Q: Two sequences to begin with. The target, a PRELI/MSF1 domain-containing protein from Euteleosteomorpha: MVKYFCNNTDIKSTWDHVVSAFWQRYPNPFSTHVLTEDVVYREVTADHQLLSRRLLMKTNRLPRWAERFFPTGMSRSVYIIEDSIVDPVNRTLTTYTWNLNHTTLMSVEERCVFQGSVEHPATTQLKREAWISSSIYGFSRPIQRSGELLLKL
The starting binder, a 92-residue minibinder: DDDDDDDDDEEFKEMLKRFLKFLKRFFKEFGFDDDFDFDDDLDFVAKLFHLALYNRKEFKKFYNKLSKEKQEMVDELMDKFIELYYYAFIRV

Predicted starting complex, target first:
């Protein structure tokens, strides 16, 4: 079984600032739990979109009392692949992320779309969607959503 | 100006408060009395999560002995566990 999460938020920053912050090296003031990043692949398309794939390593955020809920190996680092598309014409930043480890227990795919607005340039809209599959859901394994992986398609 | 409490940390803290509020309701309704040490209650939940992840046969034996009401409470507990994982390990 796959659990789906979705939310929409407004970021009080311009799209240009959001994209600039997205490319800041980790750790940074906006994401203190991501420890390292490696750009594995990057390409500028004929349509002037920037395609990238990053390997991220982040720590978990668990307080000590909650660490008992997870196996000892899972309390360390998570390795995440992040595919991204910067489309300056449509003023979108689209990301797809998924975890590389812990996959025998839980697999998460996340899609984020950061949309700029001409009418409200001081803000950026964020739509965040996540699909989580886990062995904890027992005997049913309804698969998935049509959330496409950008670079794997 | 400073990153003492950035937005990601506040969202995570709010999720943790919801998780703890759920746990307190779960313990009360599942039949734990107020005399239990909260740490022992947390250990019981941790054992349930471990069984659900690693020993599904034993988890199923435990689950099938529960009333339907308690089965639904355990189902909700498993959803909260997944939410905790997502916020703690994945969400950037």
């Amino acid at each position: 079984m796959v659990k789906y999460f979705c939310n929409n938020t407004d970021i009080k920053s311009t799209w240009d600032h959001v994209v600039s912050a997205f490319w800041q090296r980790y750790p940074n003031p906006f994401s203190t739990h991501v420890l390292t990043e490696d750009v594995v692949y990057r390409e500028v398309t004929a349509d002037h979109q920037l395609l990238s794939r990053r390997l991220l390593m982040k720590t978990n955020r668990l307080p000590r009392w909650a660490e008992r809920f997870f196996p000892t190996g899972m309390s360390r680092s998570v390795y995440i692949i992040e595919d991204s598309i910067v489309d300056p014409v449509n003023r979108t930043l689209t990301t797809y992320t998924w975890n590389l480890n812990h996959t025998t227990l839980m697999s998460v795919e996340e899609r984020c779309v950061f949309q700029g607005s001409v009418e409200h340039p001081a803000t950026t809209q964020l739509k965040r969607e996540a699909w989580i599959s886990s062995s904890i859901y027992g005997f049913s394994r309804p698969i998935q959503r049509s959330g496409e992986l950008l670079l794997k398609l | 100006d400073d990153d003492d409490d950035d937005d990601d940390d506040e969202e995570f803290k709010e999720m943790l408060k919801r998780f703890l509020k759920f746990l307190k309701r779960f313990f009360k309704e599942f039949g734990f009395d107020d005399d239990f040490d909260f740490d022992d209650d947390l250990d019981f939940v941790a054992k349930l999560f471990h069984l659900a992840l690693y020993n599904r046969k034993e988890f199923k034996k435990f689950y099938n002995k529960l009333s339907k009401e308690k089965q639904e409470m355990v189902d909700e507990l498993m959803d909260k566990f997944i939410e905790l994982y997502y916020y703690a390990f994945i969400r950037v």
Where do they meet?

A: Mostly on a greasy patch of the target formed by W65, F69 and F70, with L62, M106, V108, I132 and I136 nearby. Charged target residues surround it: K3, R61, R68, E110 and R128. The binder covers this with helices 1, 2 and 4, plus R56 from helix 3. Everything here, poses and outcomes alike, is a structure prediction model's opinion, not a laboratory measurement.

Q: Round 1 takes the starting design as the current lead and makes A88Y/R91W. A88, on helix 4, touches the target's L62 and shares a backbone H-bond with R61; R91, in the end loop, lies against R128 despite the like charge. Does this pair damage the interface?

A: Yes, binding is predicted to suffer, so the lead stays. Y88 reaches N60, L62, F70 and V78 and H-bonds to the backbone of R76, while W91 keeps only a backbone H-bond to K58. Several contacts with the target's R61 disappear, so the added aromatic bulk may cost more than it brings.

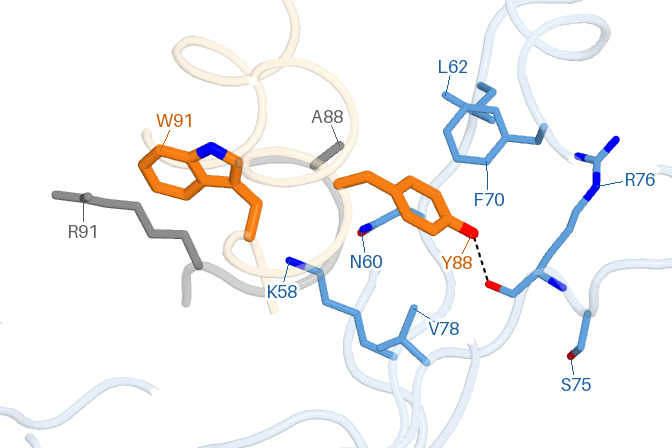
A88Y/R91W, with old side chains gray, new ones orange and target residues, including L62, F70 and R76, blue. Dashes in these pictures mark polar contacts in a single prediction; the text follows the consensus of the predictions, so the two can differ.

Q: Round 2 is D4L/Y54F. D4, on helix 1, has no steady target contact; Y54, on helix 2, rests against the target's P71. Is binding tightened or loosened?

A: Tightened, by the model's prediction, and both substitutions carry forward. L4 still has no steady contact and F54 still rests against P71. Y54's hydroxyl had no target partner, so losing it probably costs little. The pair isn't separated, so neither gets sole credit.

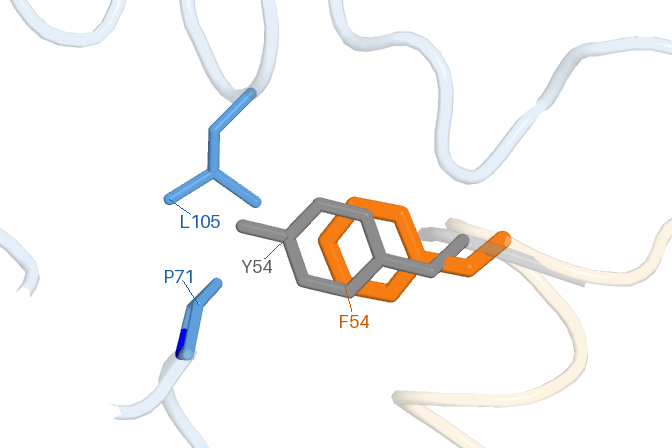
Y54F beside the target's P71 and L105.

Q: Round 3 differs from the current lead by F38L/L84K. F38, on helix 2, has no steady target contact; L84, on helix 4, sits against the target's L62, F69 and F70. How would the affinity compare?

A: Much lower, as predicted, and the lead is unchanged. The model no longer places the binder with confidence, so there are no new contacts to read. A likely reason is K84's charge, which suits that greasy surroundings poorly.

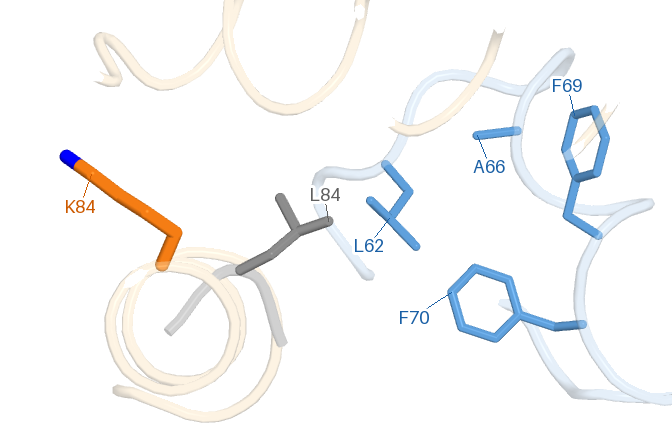
L84K near the target's L62, A66, F69 and F70.

Q: Round 4 is D43N/A46V, both on helix 2. D43 forms a salt bridge with the target's R68, and A46 touches R68 and F69. Is affinity pushed up or down?

A: Well down, the model predicts, so neither is kept. N43 still H-bonds to R68, and V46 touches the same two residues as before. N43 lacks the negative charge that paired with R68, which probably matters, though V46's extra size can't be ruled out.

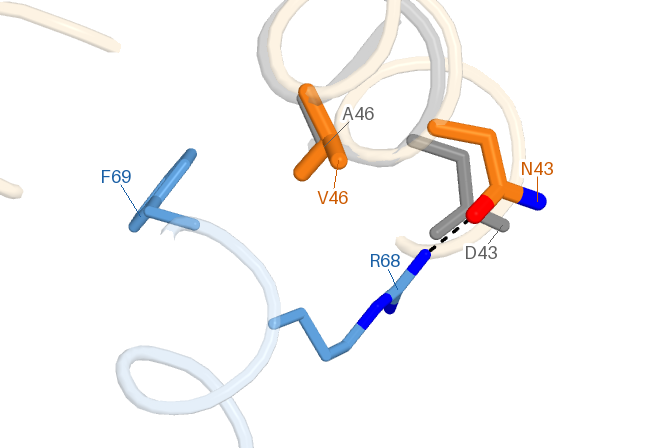
D43N/A46V facing the target's R68 and F69.

Q: Round 5 is R56T/L84Y. R56 H-bonds to the backbone of the target's I136 and touches G138; L84 sits against L62, F69 and F70. Would the binder bind better or worse?

A: Far worse, by prediction; the lead stands. T56 has no steady target contact. Y84 swaps F70 for A66 and H-bonds to A66's backbone, and the whole pose shifts. The shorter T56 probably can't replace R56's reach, but the contacts don't say which substitution moves the pose.

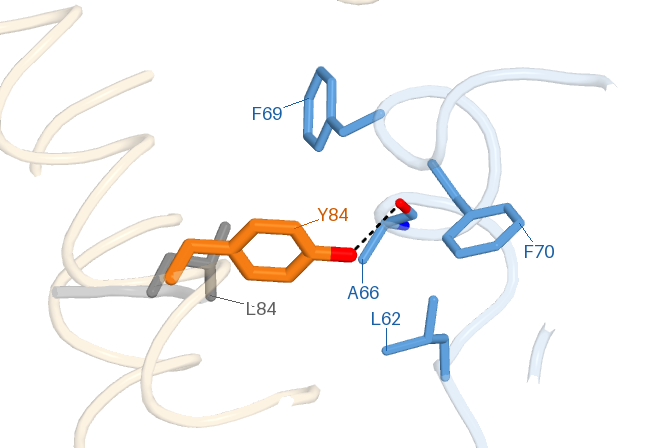
L84Y near the target's L62, A66, F69 and F70.

Q: Round 6 is F49E/R56H. F49, on helix 2, rests against the target's F69, and R56 holds the I136 backbone and G138 as before. Is this likely to hurt the interaction?

A: Yes, it is predicted to hurt, and the lead is kept. E49 remains beside F69, while H56 moves to the backbone of S135 and to Y137. The pose shifts again, and Y85 loses its H-bond to the target's H102. A charged E49 against an aromatic ring is a plausible cause.

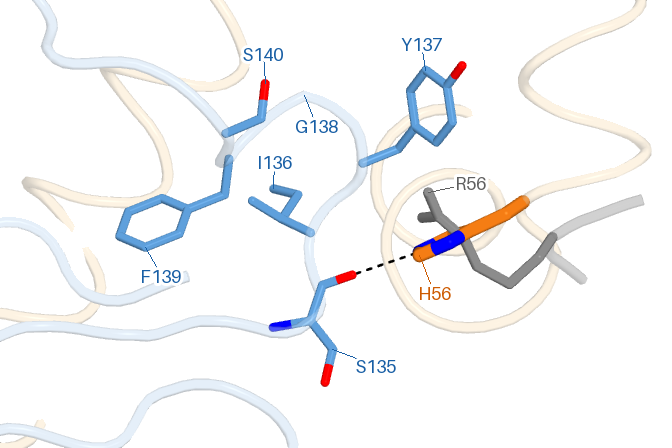
R56H near the target's S135, I136, Y137 and G138.

Q: Round 7 is I82V/L84W on helix 4. I82 touches the target's M106, I132, I136 and Y137; L84 has L62, F69 and F70. Does this damage the interface?

A: Yes, predicted binding is weaker, so the lead remains. V82 keeps only M106 and Y137, while W84 keeps all its old neighbors and adds A66. The smaller V82 probably fills its greasy pocket less well, though W84's bulk may also disturb the fit.

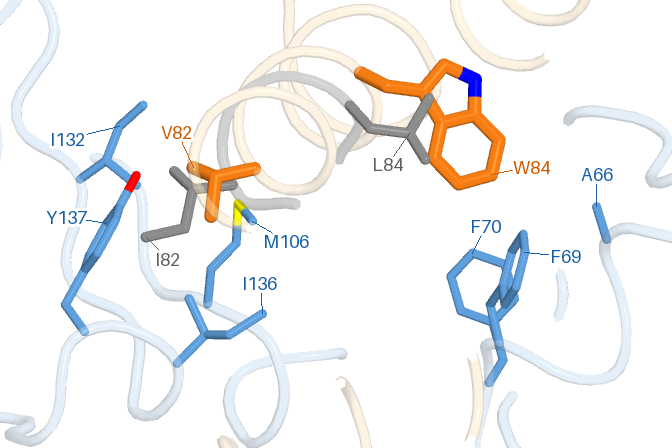
I82V/L84W among target residues including F69, M106, I132 and Y137.

Q: Round 8 is Y86F/R91Y. Y86 sits on the target's V108, E110, A130 and I132 and H-bonds to E110. R91 lies against R128 and makes a backbone H-bond to R61. Tightened or loosened?

A: Loosened by a wide margin, the prediction says; nothing is carried forward. F86 has only a weak touch on V108, and Y91 only light ones on H33, K58 and R128. Without its hydroxyl, F86 can't H-bond to E110, which likely contributes.

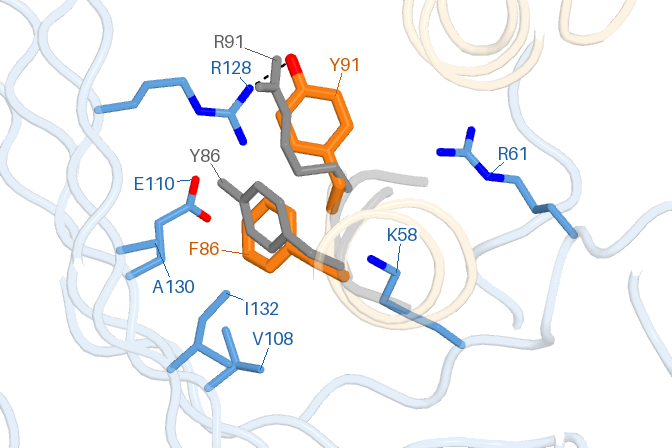
Y86F/R91Y near the target's V108, E110, R128 and I132.

Q: Round 9 is L42Q/D43A on helix 2. L42 touches the target's W65, R68 and F69, and D43 pairs with R68. How would this version's affinity compare with the current lead's?

A: Far lower, as predicted, so the lead holds. Q42 H-bonds to R68 and to W65's backbone, but A43 has no steady contact. A43 can't form the salt bridge with R68, and Q42's new H-bonds apparently don't make up for it.

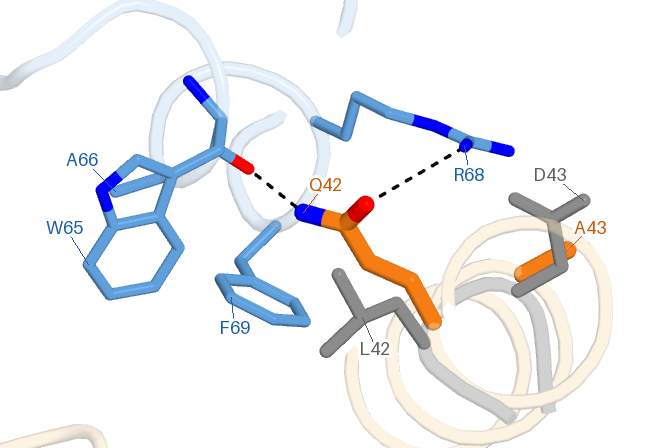
L42Q/D43A near the target's W65, R68 and F69.

Q: Round 10 is F32L/V92N, both in loops. F32 has no steady target contact; V92 lies only loosely near the target's H33, K58 and R61. Up or down?

A: Up, on the model's prediction, and both join the lead. L32 still touches nothing steadily. N92 now sits firmly against H33 and R61 and H-bonds to the backbone of T59. A polar side chain plausibly suits this polar edge better, although F32L came along untested on its own.

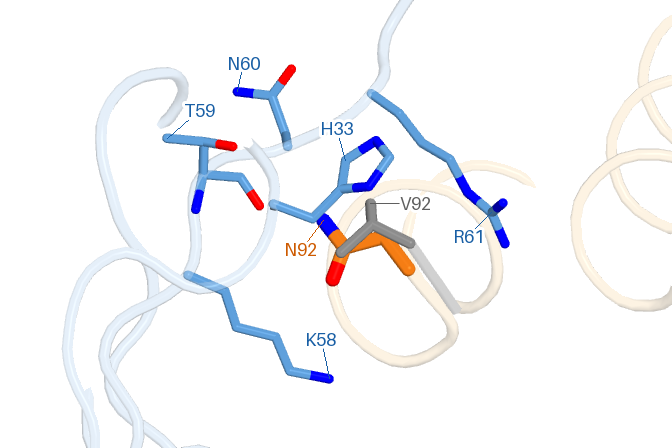
V92N near the target's H33, K58, T59 and R61.

Q: Round 11 is Y85F/Y86R. Y85 touches the target's F70, M74, H102, M106 and V108 and H-bonds to H102. Y86 has V108, E110, A130 and I132, plus its H-bond to E110. Better or worse?

A: Much worse, by prediction, and the lead is unchanged. F85 loses the H-bond to H102. R86 forms a salt bridge with E110 but gives up its greasy neighbors. One charge pair probably can't replace a tyrosine that served both surfaces.

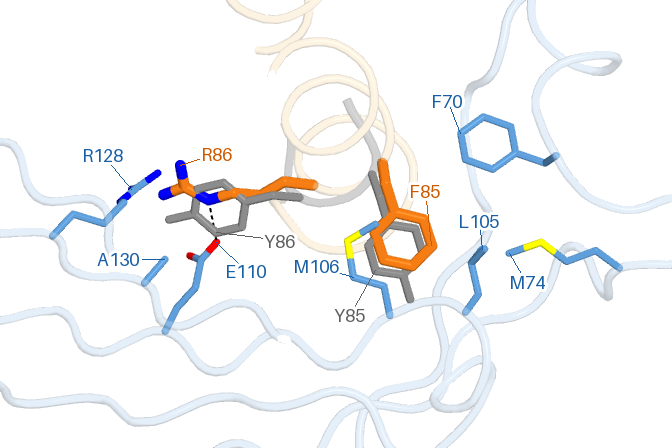
Y85F/Y86R near the target's F70, M106, E110 and A130.

Q: Round 12 is I82L/Y85F. I82 touches the target's M106, I132, S134, I136 and Y137; Y85 is as before. Is it likely to hurt the interaction?

A: Yes, predicted binding drops and the lead stays. L82 loses I132 and I136. F85 still touches H102 but can't H-bond to it. Leucine is as greasy as isoleucine, so its different shape may be what fits less well, alongside that lost H-bond.

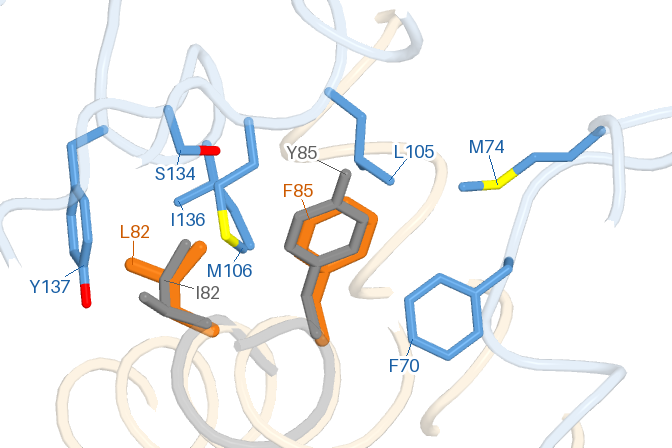
I82L/Y85F near the target's F70, M106, I136 and Y137.

Q: Round 13 is D8L/L42E. D8, on helix 1, only grazes the target's R61 and R128; L42 touches W65, R68 and F69. Does this damage the interface?

A: Yes, the model expects weaker binding, so neither is kept. L8 has no steady contact. E42 gains a salt bridge with R68 and keeps F69, but loses W65. A charged side chain probably sits less comfortably beside these aromatics than leucine.

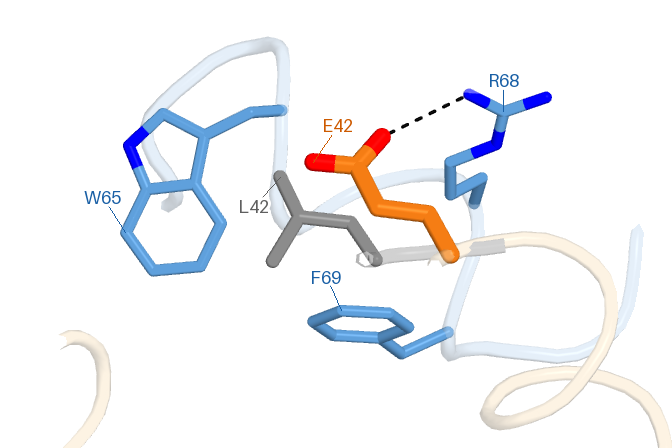
L42E near the target's W65, R68 and F69.

Q: Round 14 is D9E/F49I. D9, on helix 1, has a salt bridge with the target's R61; F49 rests against F69 and I136. Tightened or loosened?

A: Tightened, by prediction, and both substitutions enter the lead. E9 keeps the salt bridge. I49 keeps F69 but loses I136, while the binder's H50 gains H-bonds to the backbones of R68 and F70. Those may help, but the contacts don't settle which substitution matters.

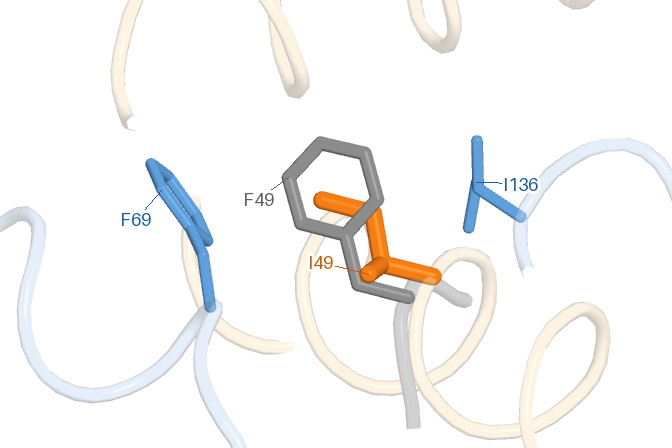
F49I near the target's F69 and I136.

Q: Round 15 is L53T/F81I. L53, on helix 2, touches the target's P71, L105 and I136; F81, on helix 4, touches F69, F70, L105, M106 and I136. How does the affinity compare?

A: Lower, the model predicts; the lead stands. T53 keeps only L105, and I81 only F69 and F70. H50's backbone H-bonds go too. Both new side chains are smaller, so they likely cover less of the greasy surface.

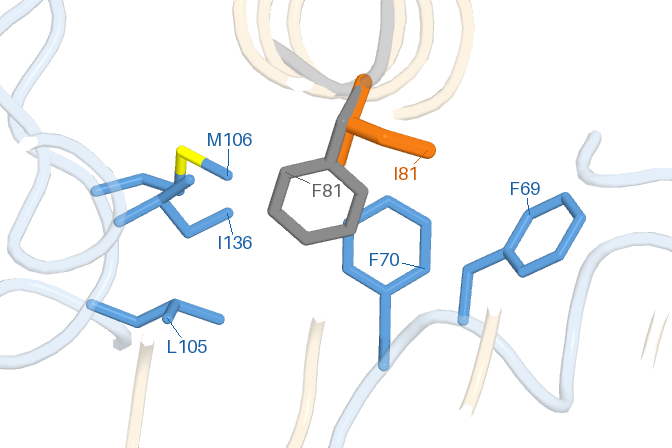
F81I near the target's F69, F70, M106 and I136.

Q: Round 16 is D79N/R91L. D79, on helix 4, has a salt bridge with the target's K3 and an H-bond to Y137. R91 lies against R128 and makes a backbone H-bond to R61. Up or down?

A: Far down, as predicted, so neither is adopted. N79 only brushes Y137, and L91 lies loosely near K58, R61 and R128. N79 has no charge to pair with K3, a likely part of the loss.

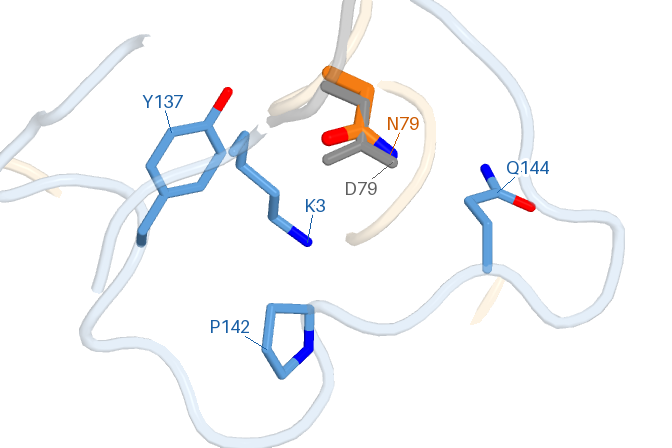
D79N near the target's K3 and Y137.

Q: Which design is best overall?

A: The lead from round 14, which carries D4L, D9E, F32L, F49I, Y54F and V92N. It is predicted to bind far better than the start. Its sequence: DDDLDDDDEEEFKEMLKRFLKFLKRFFKEFGLDDDFDFDDDLDFVAKLIHLALFNRKEFKKFYNKLSKEKQEMVDELMDKFIELYYYAFIRN

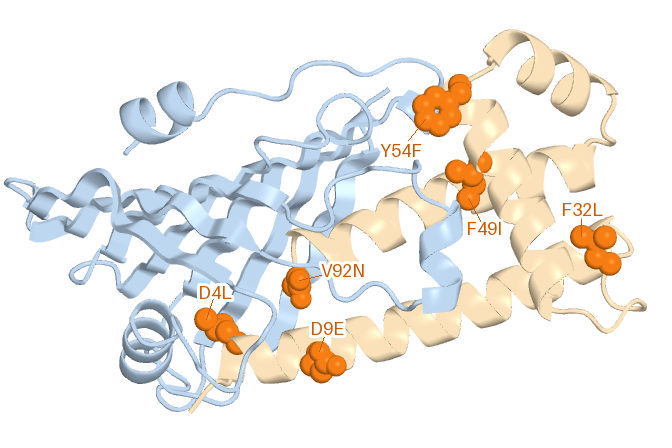
The whole final complex, with the target pale blue, the binder pale orange and the side chains that differ from the start as orange spheres.

Q: So what does this target want from a binder?

A: The predictions favor a greasy core with well-placed polar groups around it. Against the target's W65, F69 and F70, leucine is preferred at 42 and 84: Q and E fall short at 42, as do K, Y and W at 84. Position 49 accepts isoleucine but not glutamate. Isoleucine at 82 outdoes V and L, and L53 and F81 look worth keeping large.

Tyrosines at 85 and 86 do double duty, touching greasy residues while H-bonding to H102 and E110. Acids at 43 and 79 answer R68 and K3; neutral replacements do worse at both. R56 is favored over T and H, and R91 over W, Y and L, even with R128 close by. At the loop end, N92 suits the polar edge.

What to avoid is charge in the greasy core, lost acids opposite the target's basic residues, and extra bulk at 88 and perhaps 46. Since every round changed two positions at once, each of these lessons is a leaning, not a proof.